The target is a sodium:proton antiporter protein from Pseudomonadota. The site is an exposed strand, the loop leading into it and a neighbouring helix.

Target: MRRVTAALGLTGRFVRALVLSAWQTVRVIFRASTDADRAPVPAFVRVRFAPMTETGAALLGCMVSLTPGTTTLDIDMGQHELLVHVLDRADIDGLVDGIRTDFEPGLLALFGTGEGA

Starting antibody Fv: VH: QVQLKQSGAELVRPGASVKLSCKASGYTFTNSAFNWLKKRPGQGLEWIARIDIEDGDIYYNENFKDKATLTAEKSSSNVYMQLSSLTSEDSAVYFCARTYSPDIIVDGGNFQVWGTGTTVTVSS VL: DIVMTQSQKFMSTSGGDRVSITCKTSQNLGDGVAWFQQKPGQSPKLLIYSASNRYTGVSDRFTGSGSGTEFIFTISYAQSEDLADYFCHQDSDLPWTFGAGTKLELK

Predicted starting complex, target first:
Amino acid sequence: MRRVTAALGLTGRFVRALVLSAWQTVRVIFRASTDADRAPVPAFVRVRFAPMTETGAALLGCMVSLTPGTTTLDIDMGQHELLVHVLDRADIDGLVDGIRTDFEPGLLALFGTGEGA
Amino acid sequence: QVQLKQSGAELVRPGASVKLSCKASGYTFTNSAFNWLKKRPGQGLEWIARIDIEDGDIYYNENFKDKATLTAEKSSSNVYMQLSSLTSEDSAVYFCARTYSPDIIVDGGNFQVWGTGTTVTVSS
Amino acid sequence: DIVMTQSQKFMSTSGGDRVSITCKTSQNLGDGVAWFQQKPGQSPKLLIYSASNRYTGVSDRFTGSGSGTEFIFTISYAQSEDLADYFCHQDSDLPWTFGAGTKLELK
């Protein structure tokens, strides 16, 4: 029941943010190709998230992937960790800040399990 | 992009105290842990202590527990280390280095971002 | 505390030669060793992590190998800009510890 509702909400938000992410990703690639001294250095990051349902974690992963230059590769529900590929490691702090301030609070209000409280 | 700027060189007398500073810029301070390390010529780096900014927890190397005291000021994004009861063995270059909070693991391990180093000289 | 031992305090190169530095550890660390370069007056620079993974932007002349309790760092074509201190590091257990370093010098 909750997974179906989350999947519908996820689909709608995914479509909207896909356009924004594609636009911003093109900007990053364009800057890298025009300024070799500023070429991005990629990274893999594991970020622990506060306990939430599978639906909440899936949405978090999608929101991260829709953020320019980041892609969620895996969600570990046992450890509550996202594995994220970041196109430019200089953006890791922005990724973490986005999770902690922009995405996670709302998701916890809707899908939190209360174990981390 | 991410920078750690350390305070300037210090010349101090034996028995005195000194407070070293490390200013962080270019990222969110609260997602970070900060480490202090000691480097003497001819010796390896020694890890002194770590302060986790989010929860304020501090972990000390037992060898420095009575020597060093870490504090942080979130409003200015500064981390401090006070060294007390200075002796000639405390003469060294001291580095601050940022790691991510324990919730964040980046390929390449710890200590990817370093400060510029602060030379402390204890003269008699 | 985990002891990181680099038995070679100094090594000499005449340029273009292969230089290998060994780090032995007091405990099995799996692949949990990193290698750093430090030039005089500069901060350390990460070269190798997880025993064998080259950090991004690091020349492929630098390689790492080994596991468990013995780790090897190799410079395949030593150049003048490689003259520095090299040391191993473990982050498996607190306190985090470092090797004493090996200074690469011009012969």
């Amino acid at each position: 029941m909750r997974r179906v509702t989350a999947a519908l909400g996820l689909t709608g938000r995914f479509v909207r943010a896909l356009v924004l992410s594609a636009w911003q990703t093109v900007r990053v690639i364009f800057r890298a190709s025009t300024d070799a001294d500023r070429a991005p250095v990629p990274a893999f990051v594991r970020v622990r998230f506060a306990p939430m349902t599978e639906t909440g974690a899936a949405l978090l992963g999608c929101m991260v992937s829709l953020t320019p230059g980041t892609t969620t590769l895996d969600i570990d529900m046992g450890q509550h960790e996202l594995l994220v590929h970041v196109l430019d490691r200089a953006d890791i702090d922005g990724l973490v800040d986005g999770i902690r301030t922009d995405f996670e609070p709302g998701l916890l209000a809707l899908f939190g399990t209360g174990e981390g409280a | 992009q991410v920078q750690l700027k350390q305070s300037g060189a210090e010349l101090v007398r034996p028995g005195a105290s000194v407070k070293l500073s490390c200013k962080a810029s270019g990222y969110t301070f609260t997602n970070s842990a900060f480490n202090w390390l000691k480097k003497r010529p001819g010796q390896g780096l020694e890890w002194i202590a770590r302060i986790d900014i989010e929860d304020g927890d501090i972990y000390y190397n037992e060898n420095f527990k009575d020597k060093a005291t870490l504090t942080a000021e979130k409003s200015s994004s500064n981390v401090y280390m006070q060294l007390s009861s200075l002796t000639s063995e405390d003469s060294a270059v001291y580095f601050c280095a940022r790691t991510y909070s324990p919730d964040i693991i980046v390929d390449g391990g710890n200590f990817q971002v370093w400060g510029t180093g602060t030379t402390v000289t204890v003269s008699s | 505390d985990i002891v990181m031992t680099q038995s070679q305090k100094f090594m000499s190169t005449s340029g273009g030669d292969r230089v290998s530095i060994t780090c032995k550890t007091s405990q099995n660390l799996g692949d949990g060793v990193a290698w750093f370069q430090q030039k005089p007056g500069q901060s350390p620079k990460l070269l190798i992590y997880s025993a064998s993974n080259r950090y991004t932007g690091v020349s492929d002349r630098f390689t790492g190998s080994g596991s468990g309790t013995e780790f090897i760092f190799t410079i395949s074509y030593a150049q003048s800009e490689d003259l520095a201190d090299y040391f191993c590091h473990q982050d498996s257990d607190l306190p985090w510890t470092f090797g004493a370093g090996t200074k690469l010098e011009l012969k």

Nothing here has been assayed, so all structures and effects on binding are a model's predictions. Numbering is sequential along each chain. Binder residues are marked HC (heavy chain) or LC (light chain), and unmarked residues are the target's.

Initially, CDR-H3 runs along the strand, with HC Asp103, HC Ile105 and HC Asp107 pairing backbone to backbone with Arg48, Arg46 and Phe44. On the helix, HC Tyr100 rests against Ile92 and HC Ile104 against Val96. Each variant is built on the best design so far, called the template.

## Variant 1

Combining HC p.Asn31Met, p.Ile105Pro and p.Asp107Glu with LC p.Tyr55Arg is expected to weaken binding severely. No reliable bound structure emerges. Proline is a plausible culprit, since it lacks the amide hydrogen for pairing with Arg46, but the other mutations also alter residues that touched Val96, Phe44 and Arg89.

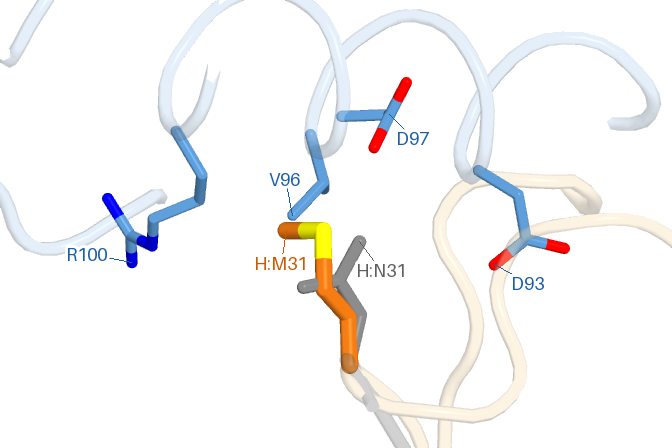
HC p.Asn31Met laid onto the template's pose, with the old side chain gray, the new one orange, and target Asp93, Val96, Asp97 and Arg100 blue. Only one of the repeated predictions is pictured each time, with dashes for its possible hydrogen bonds; a bond that most other predictions lack is treated as absent in the text.

## Variant 2

It would seem that HC p.Asp103Glu with p.Ile104Ser leaves predicted affinity much lower. The model cannot place this binder with confidence. Glutamate keeps the negative charge near Arg48, so the likelier cost is serine removing hydrophobic cover from Val96.

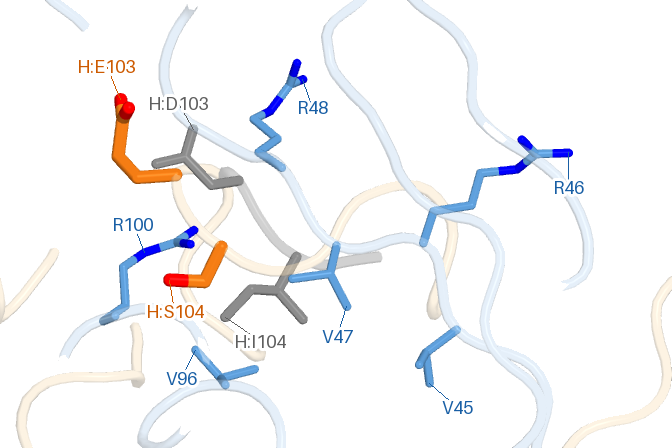
HC p.Asp103Glu and p.Ile104Ser, with target Val45 to Arg48, Val96 and Arg100.

## Variant 3

With HC p.Pro102Lys and p.Ile105Lys, predicted affinity increases greatly relative to the template. HC Lys105 keeps isoleucine's backbone pairing and packing with Arg46 and adds a salt bridge to Glu81. HC 102 has no lasting contact before or after, so the bridge is the more visible explanation, although removing proline could also relax the loop. Both mutations carry forward.

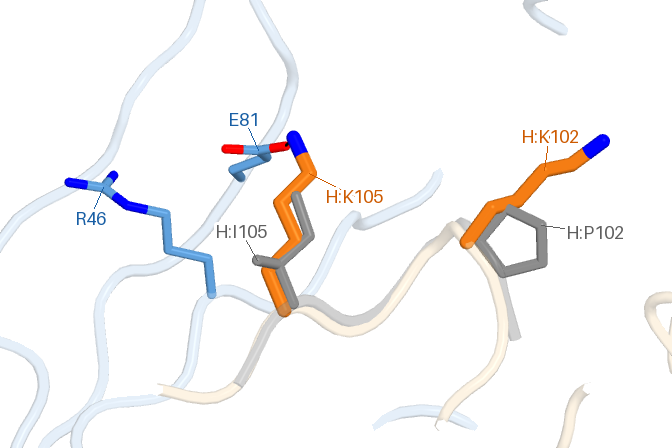
HC p.Ile105Lys and p.Pro102Lys, with target Arg46 and Glu81.

## Variant 4

HC p.Tyr100Lys with p.Asp107Phe is expected to weaken binding sharply. There is no trustworthy pose to inspect. The pair removes the ring against Ile92 and the carboxylate paired with Arg89, and either loss could contribute.

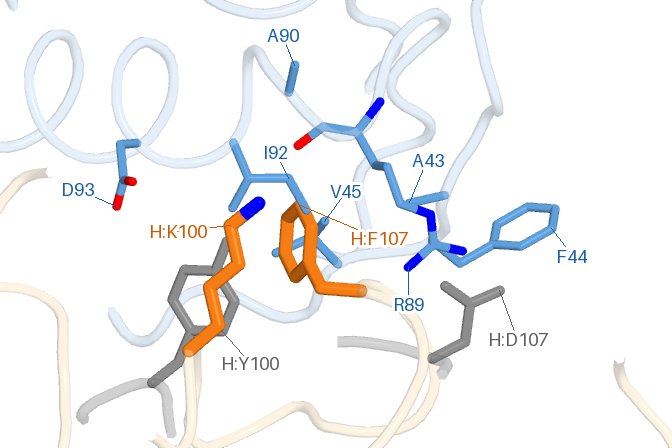
HC p.Asp107Phe and p.Tyr100Lys laid onto the template's pose, near target Phe44, Arg89, Ile92 and Asp93.

## Variant 5

It would seem that HC p.Asp107Leu, p.Gly108Asn, p.Gly109Leu and p.Phe111Glu leave predicted affinity higher. HC Leu107 gives up the Arg89 salt bridge but keeps its backbone pairing and lies against Phe44 and Arg46. Where the glycines offered little, HC Asn108 hydrogen bonds to the backbone of Pro42 and Phe44, and HC Leu109 covers Val41, Ala43 and Arg89. HC 111 stays out of the interface.

The added contacts apparently outweigh the further loss of salt bridges from HC Arg98 to Asp93 and HC Lys105 to Glu81. All four mutations join the template.

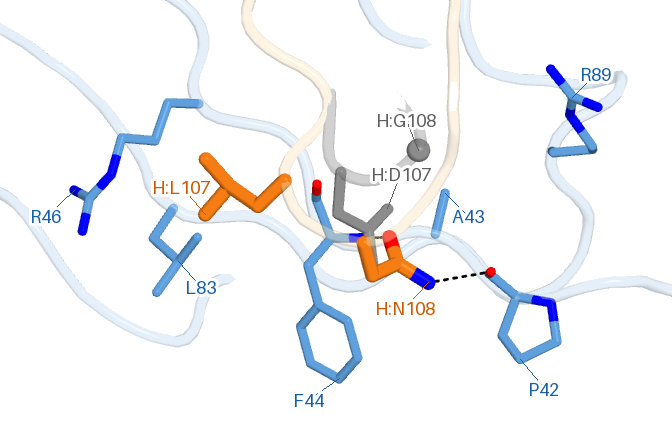
HC p.Asp107Leu and p.Gly108Asn, with target Pro42 to Phe44, Arg46 and Arg89.

## Variant 6

With HC p.Tyr100Leu and p.Asn108Lys, computed affinity falls far below the template's. HC Leu100 leaves Ile92 and only grazes Asp93, while HC Lys108 loses asparagine's hold on Pro42 and Phe44. Loosening the helix and loop contacts together may explain the size of the drop.

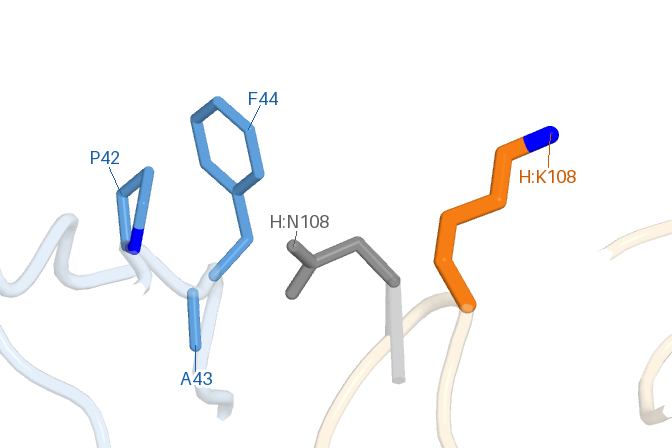
HC p.Asn108Lys, with target Pro42, Ala43 and Phe44.

## Variant 7

HC p.Tyr27Asp with p.Lys105Asp is expected to weaken binding. HC Asp105 keeps its backbone pairing and even gains a salt bridge to Arg46, while HC 27 shifts its faint contact from Asp93 to Asp97. These contacts do not explain the loss, though the new carboxylates might be repelled by Glu81 and the helix aspartates.

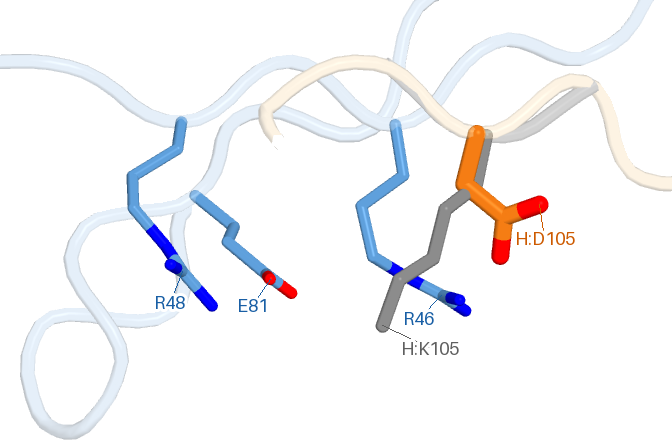
HC p.Lys105Asp, with target Arg46, Arg48 and Glu81.

## Variant 8

It would seem that HC p.Asn108Asp with p.Asn110Tyr leaves modelled affinity lower. HC Asp108 retains the contacts with Ala43 and Phe44 but loses the Pro42 hydrogen bond, probably because a carboxylate cannot donate to a backbone carbonyl as an amide can. HC Tyr110 also loses a marginal contact with Arg89.

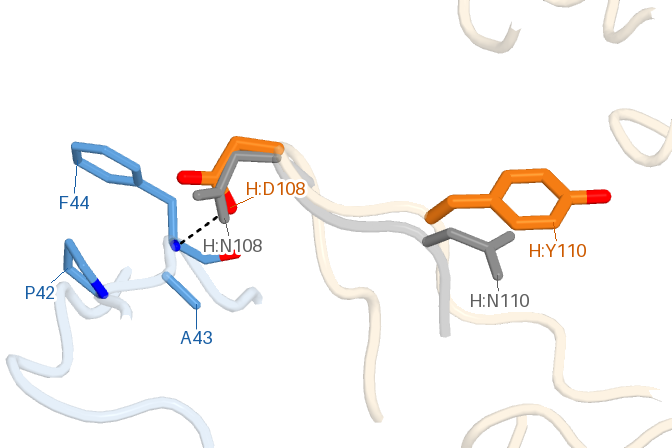
HC p.Asn108Asp and p.Asn110Tyr, with target Pro42, Ala43 and Phe44.

## Variant 9

With HC p.Tyr100Val and p.Ile104Trp, predicted affinity decreases steeply. Tryptophan reaches beyond Val96 to Val45, Val47 and Ile92, but HC Val100 loses Ile92, and CDR-H1 loses its hydrogen bonds to Asp97. The bulky indole may be shifting the binder on the helix, or the tyrosine may simply be missed.

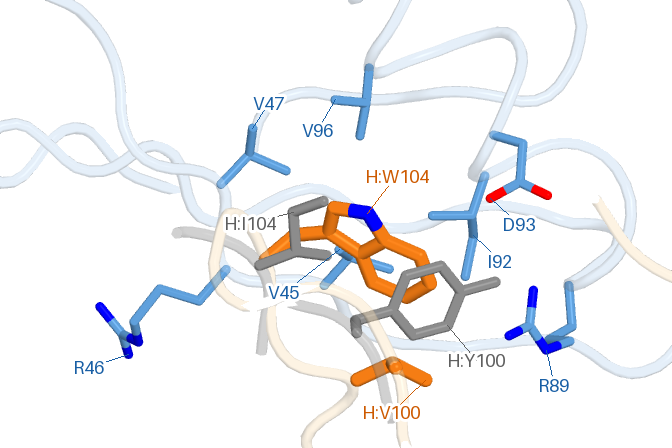
HC p.Ile104Trp and p.Tyr100Val, with target Val45, Val47, Ile92 and Val96.

## Variant 10

HC p.Asp103Gly with LC p.Tyr55His is expected to improve binding. Glycine gives up the packing and salt bridge with Arg48 but keeps the backbone bond, and LC His55 loses tyrosine's light touch on Arg89. Meanwhile, HC Lys105 regains Glu81. A more flexible loop may permit that, though neither mutation is tested alone. Both enter the template.

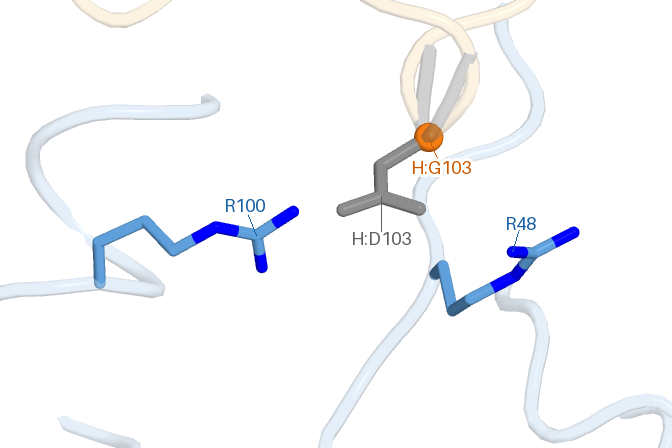
HC p.Asp103Gly, with target Arg48 and Arg100.

## Variant 11

It would seem that HC p.Tyr27Ser, p.Lys105Arg, p.Leu107Arg and p.Leu109His leave predicted affinity far lower. HC Arg105 still reaches Glu81, but the backbone pairing with Arg46 goes, and HC Arg107 lets go of Phe44. HC His109 moves to Ile92, while HC Ser27 remains peripheral. Extra positive charge beside an arginine-bearing strand plausibly peels CDR-H3 away.

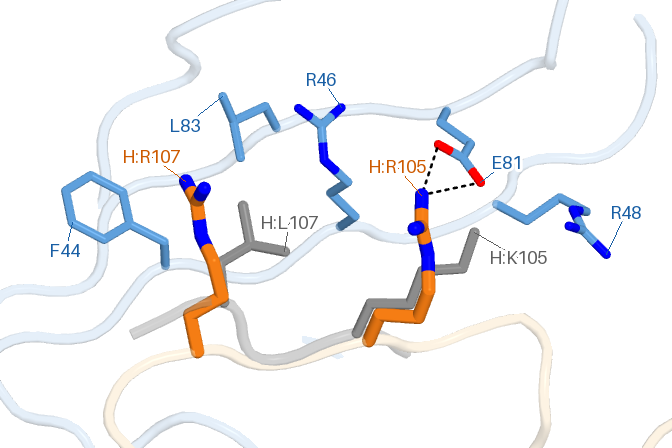
HC p.Lys105Arg and p.Leu107Arg, with target Phe44, Arg46, Arg48 and Glu81.

## Variant 12

With HC p.Leu107Asp, p.Asn108Gly and p.Leu109Gly plus LC p.Leu94Gly, computed affinity decreases relative to the template. HC Asp107 still pairs with Phe44, but the glycines abandon Val41 through Ala43 and merely brush Arg89. LC 94 has no stable contact either way, which suggests the heavy-chain side chains account for the loss.

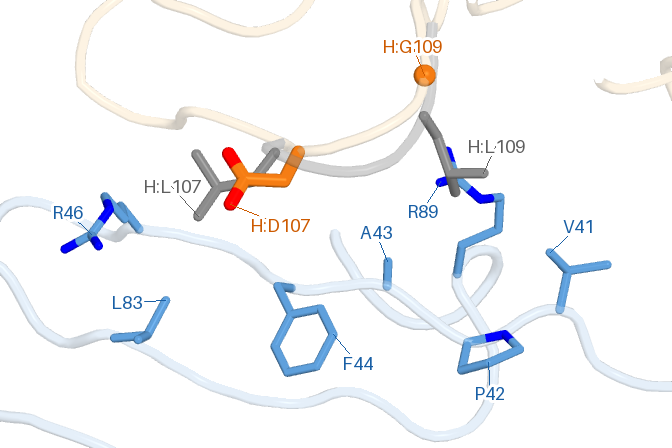
HC p.Leu107Asp and p.Leu109Gly, with target Val41 to Phe44, Arg46 and Arg89.

## Variant 13

HC p.Gly26Asp with p.Asn31Phe is expected to leave binding about as is, so the template stays. HC Phe31 still touches Val96 and replaces hydrogen bonds to Asp93 and Asp97 with packing, apparently an even trade. HC 26 loses only a glancing contact with Asp93.

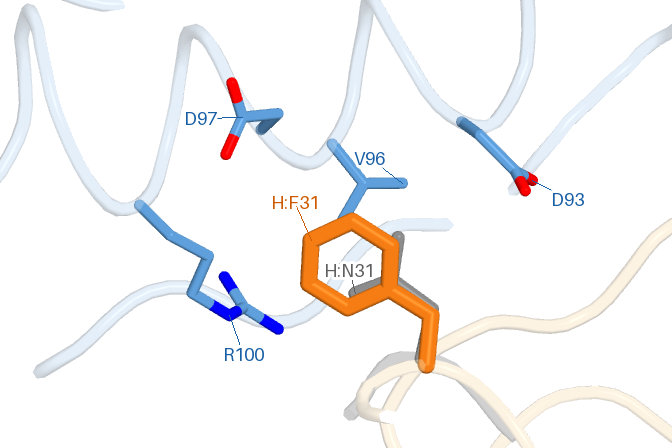
HC p.Asn31Phe, with target Asp93, Val96, Asp97 and Arg100.

## Variant 14

It would seem that HC p.Gly103Ser with p.Leu109Phe leaves predicted affinity roughly where it was. Serine keeps the Arg48 backbone bond and adds a hydrogen bond to Arg100. Phenylalanine stays on Arg89 but exchanges Val41 and Ala43 for Ile92. Gains and losses may cancel, and neither mutation is kept.

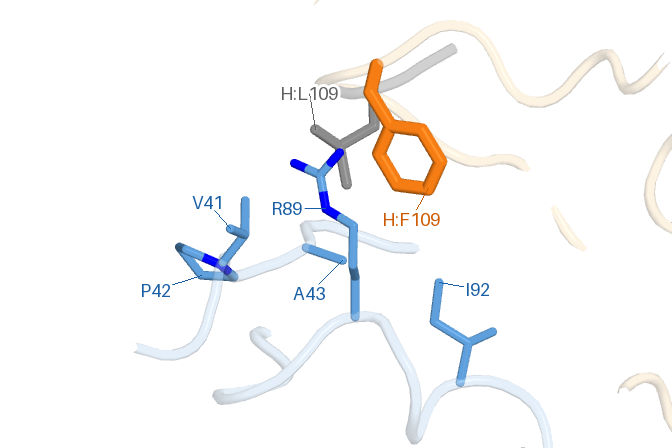
HC p.Leu109Phe, with target Val41, Ala43, Arg89 and Ile92.

## Variant 15

With HC p.Tyr100Arg and p.Ile104Phe, modelled affinity drops below the template's. HC Arg100 keeps Ile92 and adds a salt bridge to Asp93, and HC Phe104 extends from Val96 to Val47 and target Arg100. However, HC Thr28 loses its bonds to Asp93 and Asp97, so the local gains may come at CDR-H1's expense.

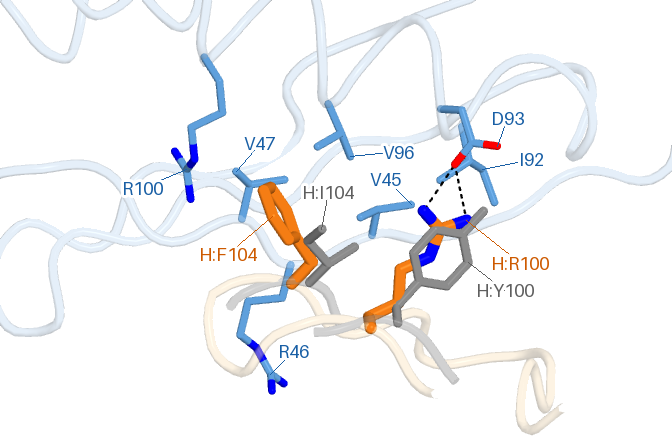
HC p.Ile104Phe and p.Tyr100Arg, with target Val47, Ile92, Asp93, Val96 and Arg100.

## Variant 16

HC p.Gly103Asp, p.Lys105Ile, p.Leu107Asp and p.Asn108Gly together are expected to weaken binding greatly. These starting residues preserve the strand pairing and restore the Arg48 salt bridge. Gone are the Glu81 bridge, the hydrogen bonds from HC 108, and HC Leu109's contact with Val41 and Ala43. Backbone pairing alone appears insufficient to match the template.

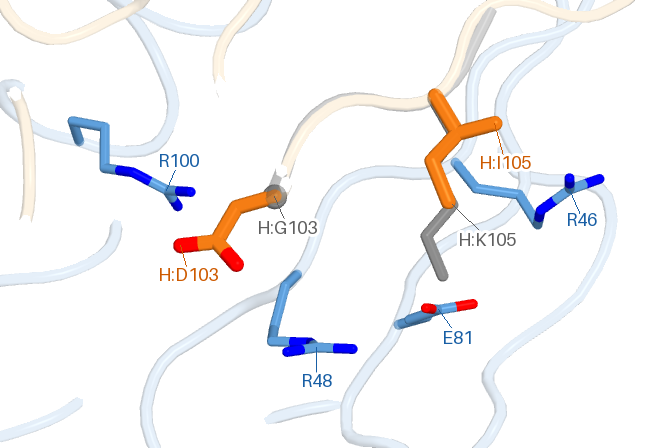
HC p.Lys105Ile and p.Gly103Asp, with target Arg46, Arg48, Glu81 and Arg100.

## What the predictions favor

The best design is variant 10, predicted to bind far better than the start. It carries HC p.Pro102Lys, p.Asp103Gly, p.Ile105Lys, p.Asp107Leu, p.Gly108Asn, p.Gly109Leu and p.Phe111Glu, plus LC p.Tyr55His.

Final sequence: VH: QVQLKQSGAELVRPGASVKLSCKASGYTFTNSAFNWLKKRPGQGLEWIARIDIEDGDIYYNENFKDKATLTAEKSSSNVYMQLSSLTSEDSAVYFCARTYSKGIKVLNLNEQVWGTGTTVTVSS VL: DIVMTQSQKFMSTSGGDRVSITCKTSQNLGDGVAWFQQKPGQSPKLLIYSASNRHTGVSDRFTGSGSGTEFIFTISYAQSEDLADYFCHQDSDLPWTFGAGTKLELK

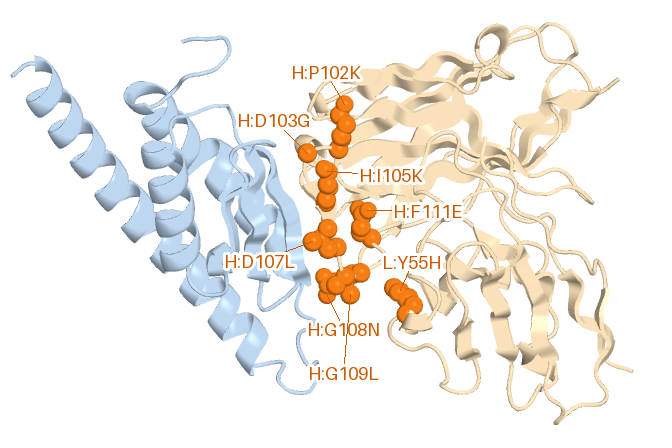
The final complex, with the target pale blue, the binder pale orange and side chains that differ from the start as orange spheres.

The predictions favor a CDR-H3 whose backbone pairs with Arg48, Arg46 and Phe44 through HC 103, 105 and 107. On that frame, they prefer a small residue at HC 103, lysine at HC 105 to reach Glu81, leucine at HC 107, an amide at HC 108 for the target's backbone, and a hydrophobic residue at HC 109. Along the helix, HC Tyr100 and HC Val106 cover Ile92, and HC Ile104 covers Val96. HC Thr28 and HC Asn31 engage Asp93 and Asp97, while HC Glu54 pairs with target Arg100.

Because the mutations come in groups, single-position advice remains inference. Still, the predictions argue against proline or aspartate at HC 105, charge at HC 107 or 108, and glycines at HC 108 and 109. Every variant replacing HC Tyr100 or HC Ile104 fares worse, even when the new side chain touches more of the target.